# Editing a minibinder against a Chitinophaga PKD domain-containing protein

Target, a PKD domain-containing protein from Chitinophaga: MKQVSLLLFLLLSACGKSERQDVDCPGESNAVKFDYVTDPANSRKVDYTISYTGDISITSITFDYGDGKTESLSVLTGSHTYAQPGVYIVKATLTLQNSTGVICAITPAKRVTIF

Starting binder, 90 residues: DFLRRMMVMKLFLRIHREALEAVERYIDRIDPKYMADFIRDELDQLEQAERGVRSGNVVVLEKDREEILRQIETYKRKFRKLLRRAEAAQ

Structure prediction before any mutation:
């Protein structure tokens, strides 16, 4: 179980580059950074930030905080306070739309530990 | 519940030990850029946990505090060495 979880995290981090622009967004994953900072005064509060350096419009962002809570936002930042200590898989789904109206999604993920 | 906090700290340390082992095994088989990004994430988590323990924001048993900080520093040192390998491979 624990070794499977680590391999899953490594596989999620080992996403390959794509130079092609097509409907499934393979090149856009390299243009996304998903970062977080735990609140220095509250170890259960995390501020999440997405940075996107690509040229395609982001139409929505949905955070899945890994504790059963989700949040859809029109901004690149999310803040969440966890009710319990634990290890959570946090996902941010970015919905992109190019100039011809084609829609695709990318989902960066992070393992976050709450003490 | 402080029992849950103690269990999460033990799990955190175990996950990082296992992550070190996985990085050592796969560092030459995975794209160096992605490997470096993974290691930077692990280091960032260790640094945030260390700051939390030192500041008192992350509560631990006093008898365990020195050992926990020692393990975090050991893992940070090993990850930094692996990060230099991944960066050199780019």
């Amino acid at each position: 179980m624990k070794q499977v979880s680590l391999l899953l995290f490594l596989l999620l981090s080992a996403c390959g580059k794509s130079e092609r622009q097509d409907v499934d967004c393979p090149g856009e994953s390299n243009a996304v950074k998903f970062d977080y900072v735990t609140d220095p005064a509250n170890s259960r509060k995390v501020d999440y930030t997405i940075s996107y350096t690509g040229d395609i419009s982001i139409t929505s962002i949905t955070f899945d905080y890994g504790d059963g809570k989700t949040e859809s936002l029109s901004v690149l930042t999310g803040s969440h306070t966890y009710a319990q200590p634990g290890v959570y898989i946090v996902k941010a789904t970015l919905t992109l739309q190019n100039s011809t109206g084609v829609i695709c999604a990318i989902t960066p993920a992070k393992r976050v530990t709450i003490f | 519940d402080f029992l849950r906090r103690m269990m999460v700290m033990k799990l955190f340390l175990r996950i990082h030990r296992e992550a070190l082992e996985a990085v050592e095994r796969y560092i030459d088989r995975i794209d160096p850029k992605y490997m470096a990004d993974f290691i930077r994430d692990e280091l960032d988590q260790l640094e945030q946990a260390e700051r939390g323990v030192r500041s008192g924001n992350v509560v631990v048993l006093e008898k365990d505090r020195e050992e926990i900080l020692r393990q975090i520093e050991t893992y940070k040192r090993k990850f930094r060495k692996l990060l230099r390998r991944a960066e050199a491979a780019q």

The site spans strands and loops. Binder helices 1 and 2 cover a nonpolar patch formed by target Pro85, Val87 and Phe115, and helix 2 pairs two acids with target Lys110 and Arg111. A binder loop meets the target loop from Asp39 to Ser43.

All structures and outcomes here are model predictions, and experiments might disagree. Each step edits the baseline, the best design so far, and its edits are carried forward only if the prediction improves. Residues belong to the binder unless marked as the target's.

## Step 1: R4M + Y34V + F38Y

Arg4 hydrogen-bonds to target Gln84, Tyr34 grazes target Lys17, and Phe38 rests on target Phe9. The predicted effect is neither stronger nor weaker binding, so the baseline stays. In a shifted pose, Met4 touches target Pro85 without the hydrogen bond, which may be dispensable.

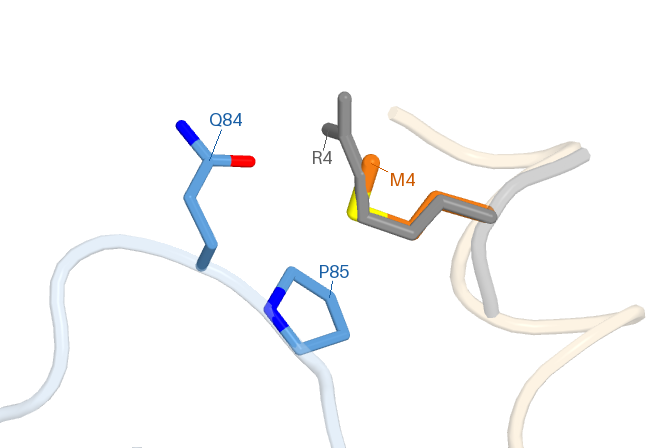
R4M is shown near target Gln84 and Pro85, with the old side chain gray, the new orange and target residues blue. These views use one predicted model apiece and draw its polar contacts as dashes; the text goes by what most predictions agree on, which may be fewer bonds.

## Step 2: F12G + Y34Q + F38I

Phe12 lies against target Thr113 and Phe115, while Tyr34 and Phe38 meet the target's N-terminal segment. This variant is expected to bind far more weakly than the baseline. No reliable pose emerges; glycine may both empty a hydrophobic contact and loosen helix 1.

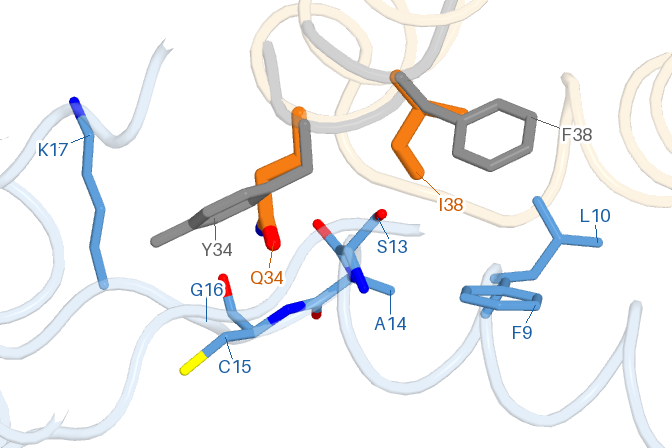
Y34Q and F38I are overlaid on the earlier pose near target Phe9 and Lys17.

## Step 3: V8A + L11A + F38V

Val8 contacts target Pro85, Gly86 and Phe115; Leu11 and Phe38 meet target Val87 and Phe9, respectively. Predicted affinity is about retained, and the baseline stands. The pose shifts and contact shrinks at all three positions, which leaves the tolerance unexplained.

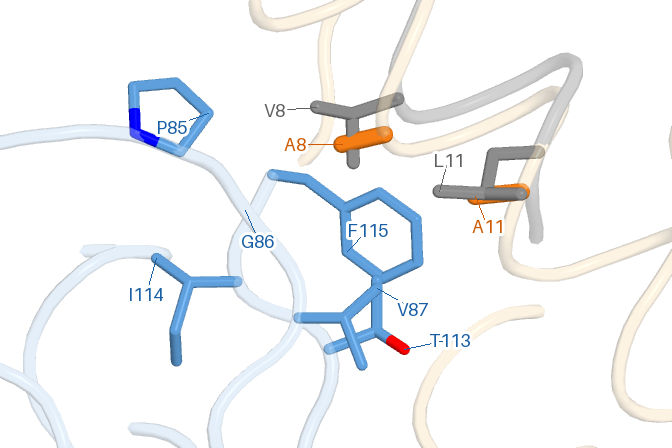
V8A and L11A appear beside target Pro85, Val87 and Phe115.

## Step 4: L11W + I30L + E42D

Leu11 touches target Val87, Ile30 has no lasting contact, and Glu42 forms a salt bridge with target Arg111. Calculations indicate that these edits disfavor complex formation. Trp11 keeps its partner, but the shorter Asp42 scarcely reaches the arginine, a plausible cost.

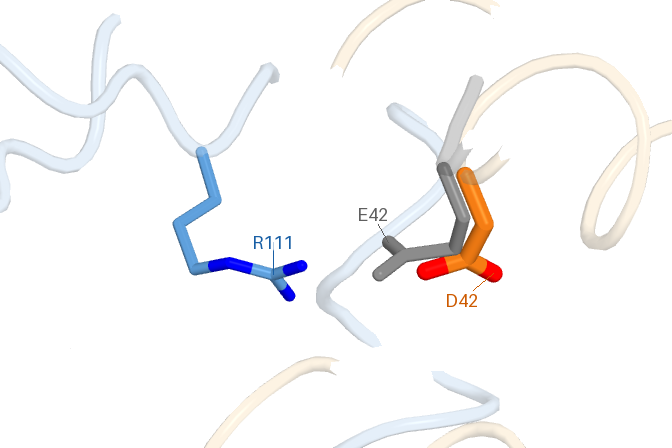
E42D is shown with target Arg111.

## Step 5: A22M + Q48S + V58I

Gln48 hydrogen-bonds to target Tyr36 and Thr38, Val58 touches target Phe115, and Ala22 has no stable partner. The set seems binding-neutral in the model and is not kept. Ile58 preserves its contact, while Ser48 loses the bonds, suggesting they are not essential.

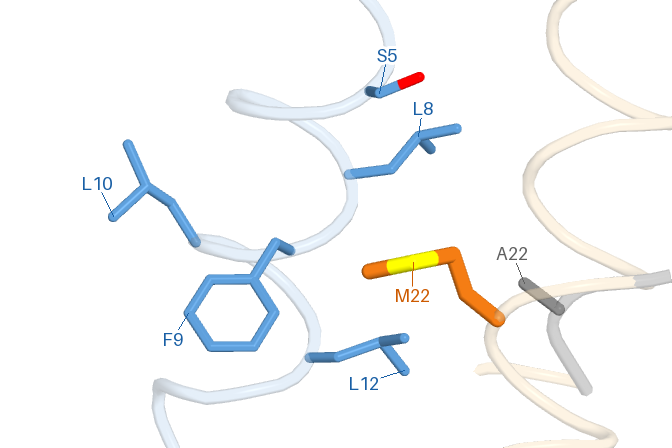
A22M appears near target Leu8, Phe9 and Leu12.

## Step 6: Y34K + A49M + N57S

Tyr34 grazes target Lys17, Ala49 meets target Phe115, and Asn57 hydrogen-bonds to the backbone of target Asp39, Pro40 and Ser43. According to the prediction, this variant binds far worse. It cannot be placed confidently; methionine may crowd the site, and serine may fail to span the loop.

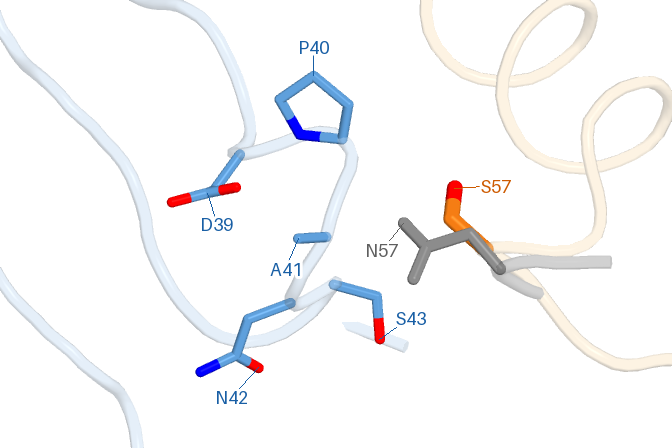
N57S is shown beside target Asp39 through Ser43.

## Step 7: A22K + E42D + A49L

Ala22 lacks a partner, Glu42 pairs with target Arg111, and Ala49 adjoins target Phe115. The predicted effect is weaker binding. Asp42 keeps the salt bridge here and Leu49 its contact, but the pose shifts, perhaps to accommodate leucine's bulk.

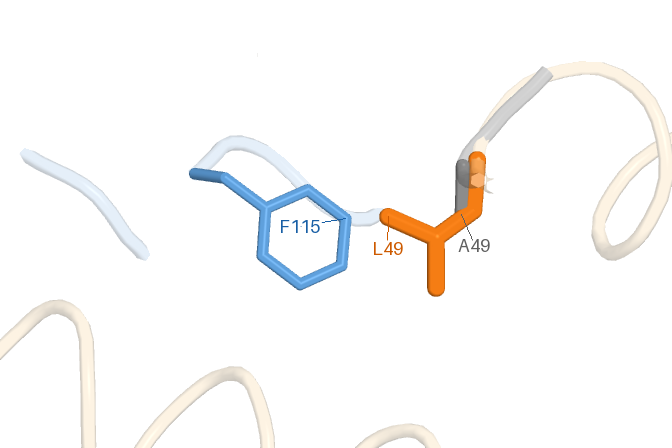
A49L appears with target Phe115.

## Step 8: L11F + E42Y + Q48S

Leu11 meets target Val87, Glu42 target Arg111, and Gln48 target Tyr36 and Thr38. The variant is expected to bind far more weakly. Its pose is uncertain, but Q48S was tolerated in step 5, which points toward the lost charge or the added aromatic bulk.

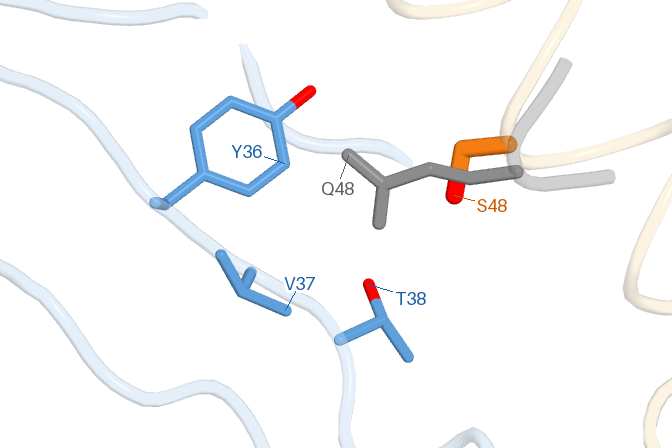
Q48S is shown along target Tyr36 through Thr38.

## Step 9: Y26L + Y34V + V58I

Tyr26 has no lasting contact, Tyr34 grazes target Lys17, and Val58 touches target Phe115. Predicted affinity improves, and this becomes the baseline. Leu26 reaches target Leu7, Ile58 stays on target Phe115, and Asn57 gains packing against target Pro40. Better nonpolar fit may be responsible, though no edit is isolated, and Y34V and V58I each appeared in neutral sets.

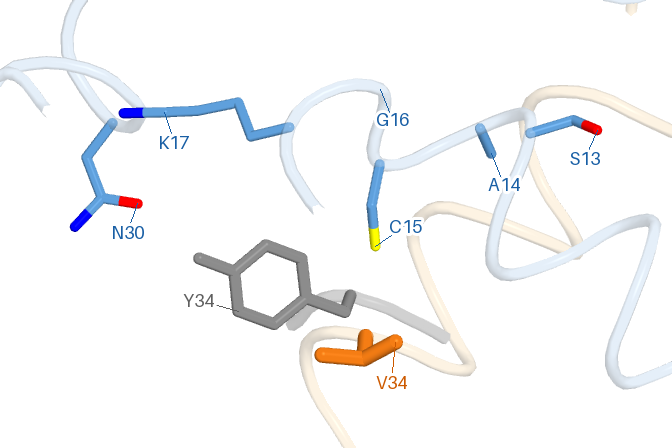
Y34V appears near target Ser13 through Lys17.

## Step 10: M9Y + H16Y + I58E

Met9 and Ile58 contact target Phe115, and His16 brushes target Arg111. Calculations indicate that the edits strongly disfavor the complex. The pose shifts, Glu58 disengages, and Asn57 loses bonds to target Asp39 and Pro40. A charge probably suits this hydrophobic position poorly.

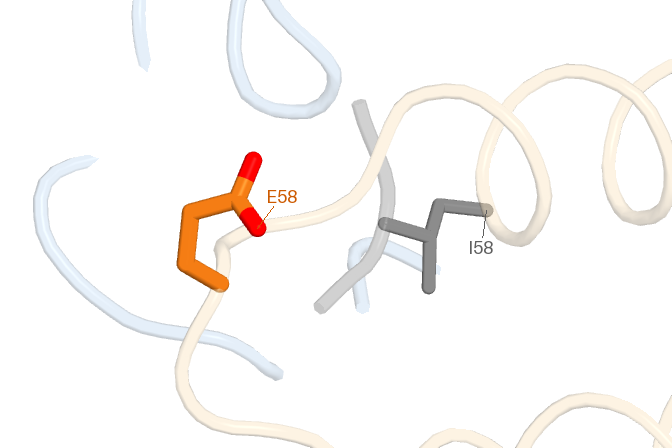
I58E is shown with the old binder overlaid on the new pose.

## Step 11: L26F + E42K + Q45H

Leu26 touches target Leu7, while Glu42 and Gln45 hold target Arg111 by salt bridge and hydrogen bonds. In the model, these edits seem to hurt binding badly. No dependable pose results; Lys42 may repel the arginine that glutamate attracts.

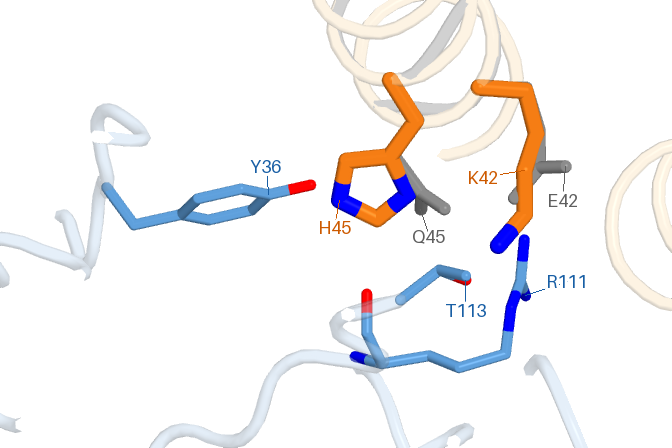
Q45H and E42K are overlaid on the earlier pose near target Tyr36, Arg111 and Thr113.

## Step 12: V23A + E42K + N57H

Val23 has no stable partner, Glu42 pairs with target Arg111, and Asn57 bonds to the target loop's backbone. According to the prediction, the variant binds far worse. With no trustworthy pose, charge reversal and loss of the asparagine amide are both plausible causes.

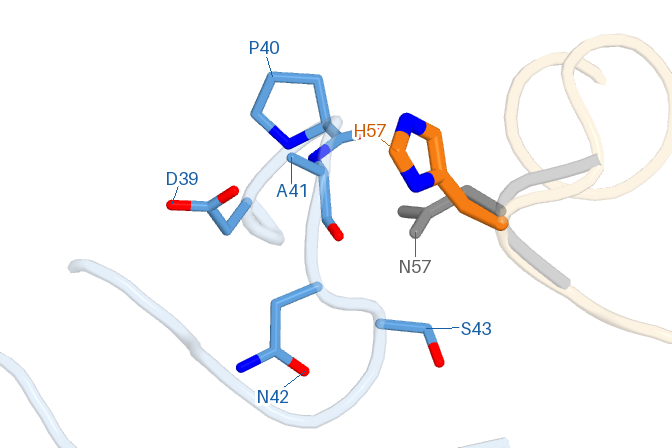
N57H is overlaid on the earlier pose beside target Asp39 through Ser43.

## Step 13: A22S + D41A + Q48Y

Ala22 now touches target Leu7, Asp41 pairs with target Lys110, and Gln48 bonds to target Tyr36 and Thr38. The computed effect is weaker binding. Tyr48 lies against target Thr38 and Phe115, apparently not enough to offset the lost salt bridge and fewer hydrogen bonds from Gln45 and Asn57.

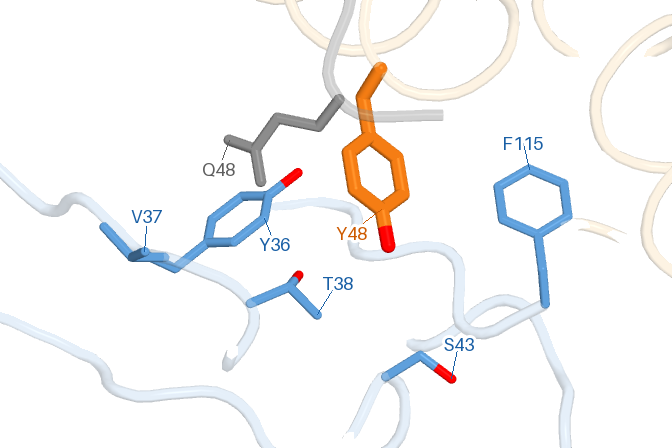
Q48Y appears with target Tyr36, Thr38 and Phe115.

## Step 14: F38L + A49V + R80K

Phe38 contacts target Leu10 and Leu11, Ala49 meets target Phe115, and Arg80 in helix 3 has no target partner. This variant is predicted to bind more strongly, and it becomes the baseline. Val49 stays on target Phe115, while Leu38 and Lys80 make no lasting contact. Valine may fill the space better, though its share is not isolated.

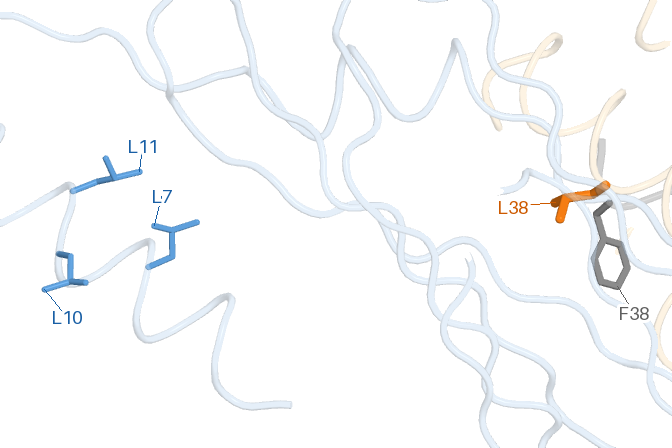
F38L is shown near target Leu7, Leu10 and Leu11.

## Step 15: L38Y + Q48K + N57R

Leu38 has no stable partner, while Gln48 and Asn57 hydrogen-bond to the target backbone between Tyr36 and Ser43. Predicted affinity is greatly diminished. In a shifted pose, Lys48 and Arg57 touch the target without those bonds. Unlike amides, these side chains cannot accept hydrogen bonds, which may contribute.

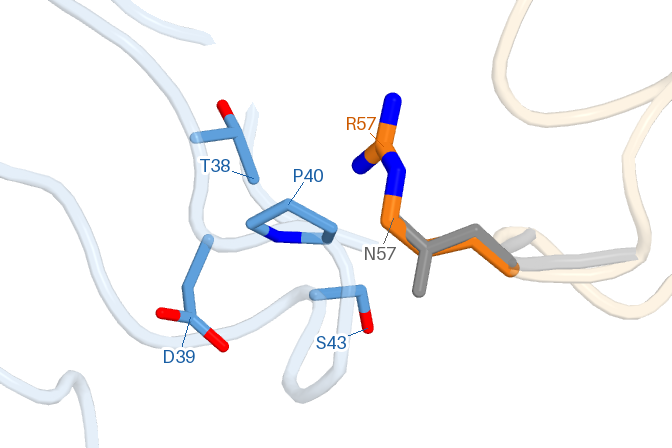
N57R appears near target Thr38 and Pro40, with the old binder overlaid on the new pose.

## Step 16: R4M + M9I + Q45W

Arg4 bonds to target Gln84, Met9 touches target Phe115, and Gln45 bonds to target Arg111. Calculations indicate that this set strongly disfavors the complex, leaving its pose unresolved. R4M was tolerated in step 1, so bulky Trp45 or branched Ile9 is more suspect.

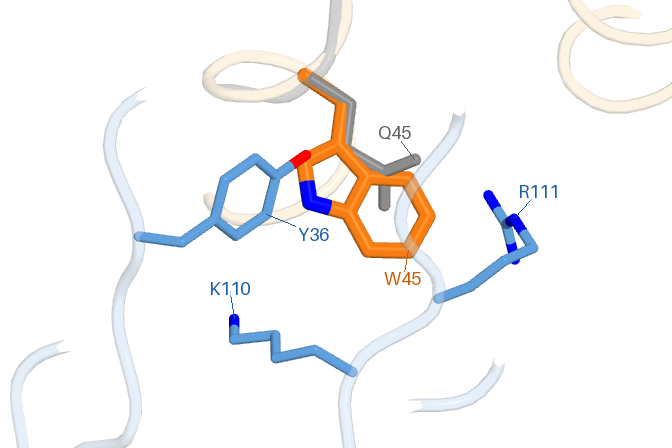
Q45W is overlaid on the earlier pose near target Tyr36, Lys110 and Arg111.

## Step 17: F2L + D41E + V49A

Phe2 lacks a partner, Asp41 pairs with target Lys110, and Val49 contacts target Phe115. The edits seem to hurt modelled binding. Glu41 and Ala49 keep those partners, so contacts alone do not explain the decline, although it fits a preference for valine at 49.

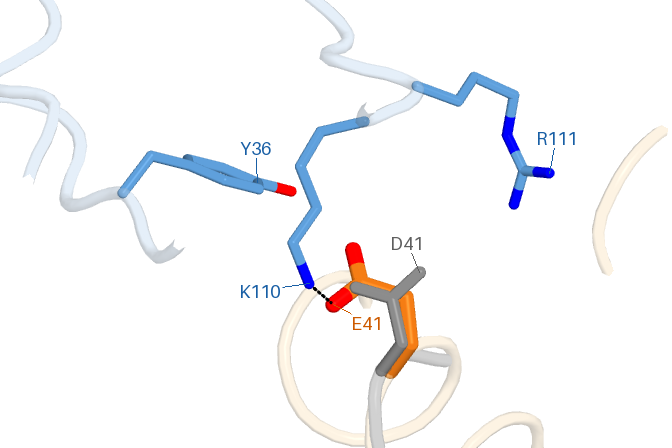
D41E appears with target Tyr36, Lys110 and Arg111.

## Step 18: R4F + M9L + V49M

Arg4 meets target Gln84 and Pro85, while Met9 and Val49 adjoin target Phe115. According to the prediction, the variant binds far worse. As in step 6, Met49 accompanies an unresolved pose, suggesting crowding, though the other edits may contribute.

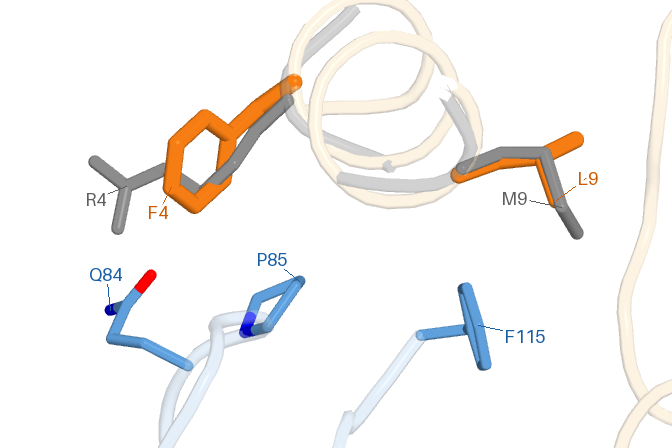
R4F and M9L are shown with target Gln84, Pro85 and Phe115.

## Step 19: R5L + L11N + D44A

Arg5 touches target Pro85 and Phe115, close to the like charge of target Arg44. Leu11 meets target Val87, and Asp44 brushes target Tyr36. The expected effect is much weaker binding. Leu5 keeps the packing, but Asn11 scarcely reaches target Val87. Since alanine was tolerated there, asparagine's polarity or poor helix propensity may matter more than its size.

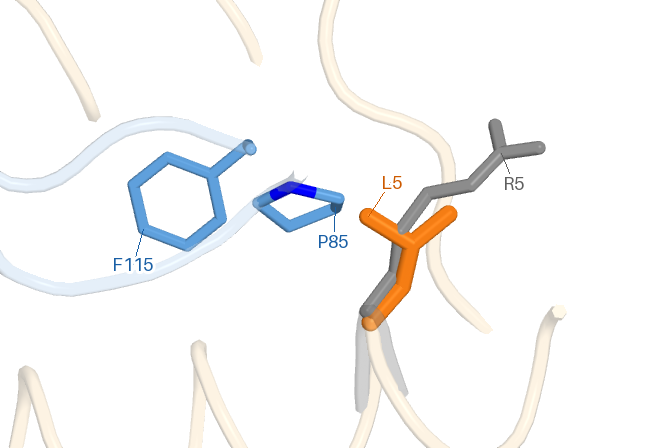
R5L appears near target Pro85 and Phe115, with the old binder overlaid on the new pose.

## The final design

The best design comes from step 14 and carries Y26L + Y34V + F38L + A49V + V58I + R80K. It is predicted to bind far better than the start, with a confidently modelled interface.

Final sequence: DFLRRMMVMKLFLRIHREALEAVERLIDRIDPKVMADLIRDELDQLEQVERGVRSGNIVVLEKDREEILRQIETYKRKFKKLLRRAEAAQ

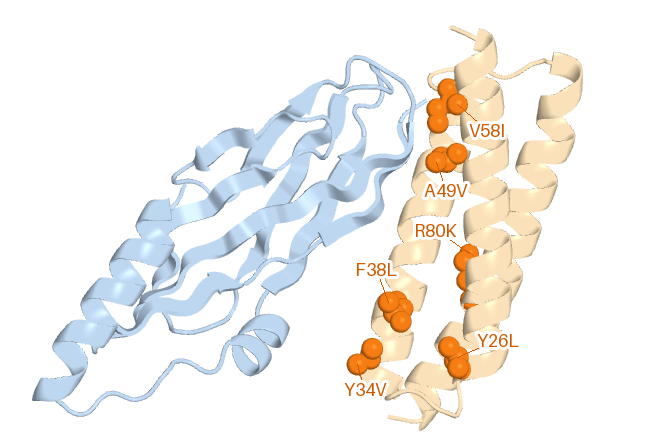
The whole complex shows the target in pale blue and the binder in pale orange, with changed side chains as orange spheres.

## What this target wants

The predictions favor nonpolar cover around target Phe115, supplied by Val8, Met9, Phe12, Val49 and Ile58, with a nonpolar residue at 11 facing target Val87. At 49, valine appears to balance filling against crowding.

They also favor Asp41 and Glu42 opposite target Lys110 and Arg111, with Gln45 bonding to that arginine and the short amide of Asn57 bonding to the target loop's backbone. Positions 34 and 38 look more permissive, and the hydrogen bonds of Arg4 and Gln48 seem dispensable.

Because edits come in groups, the warnings are inferences. The predictions argue against glycine at 12, asparagine at 11, leucine or methionine at 49, a charge at 58, and replacing Met9, Glu42, Gln45 or Asn57.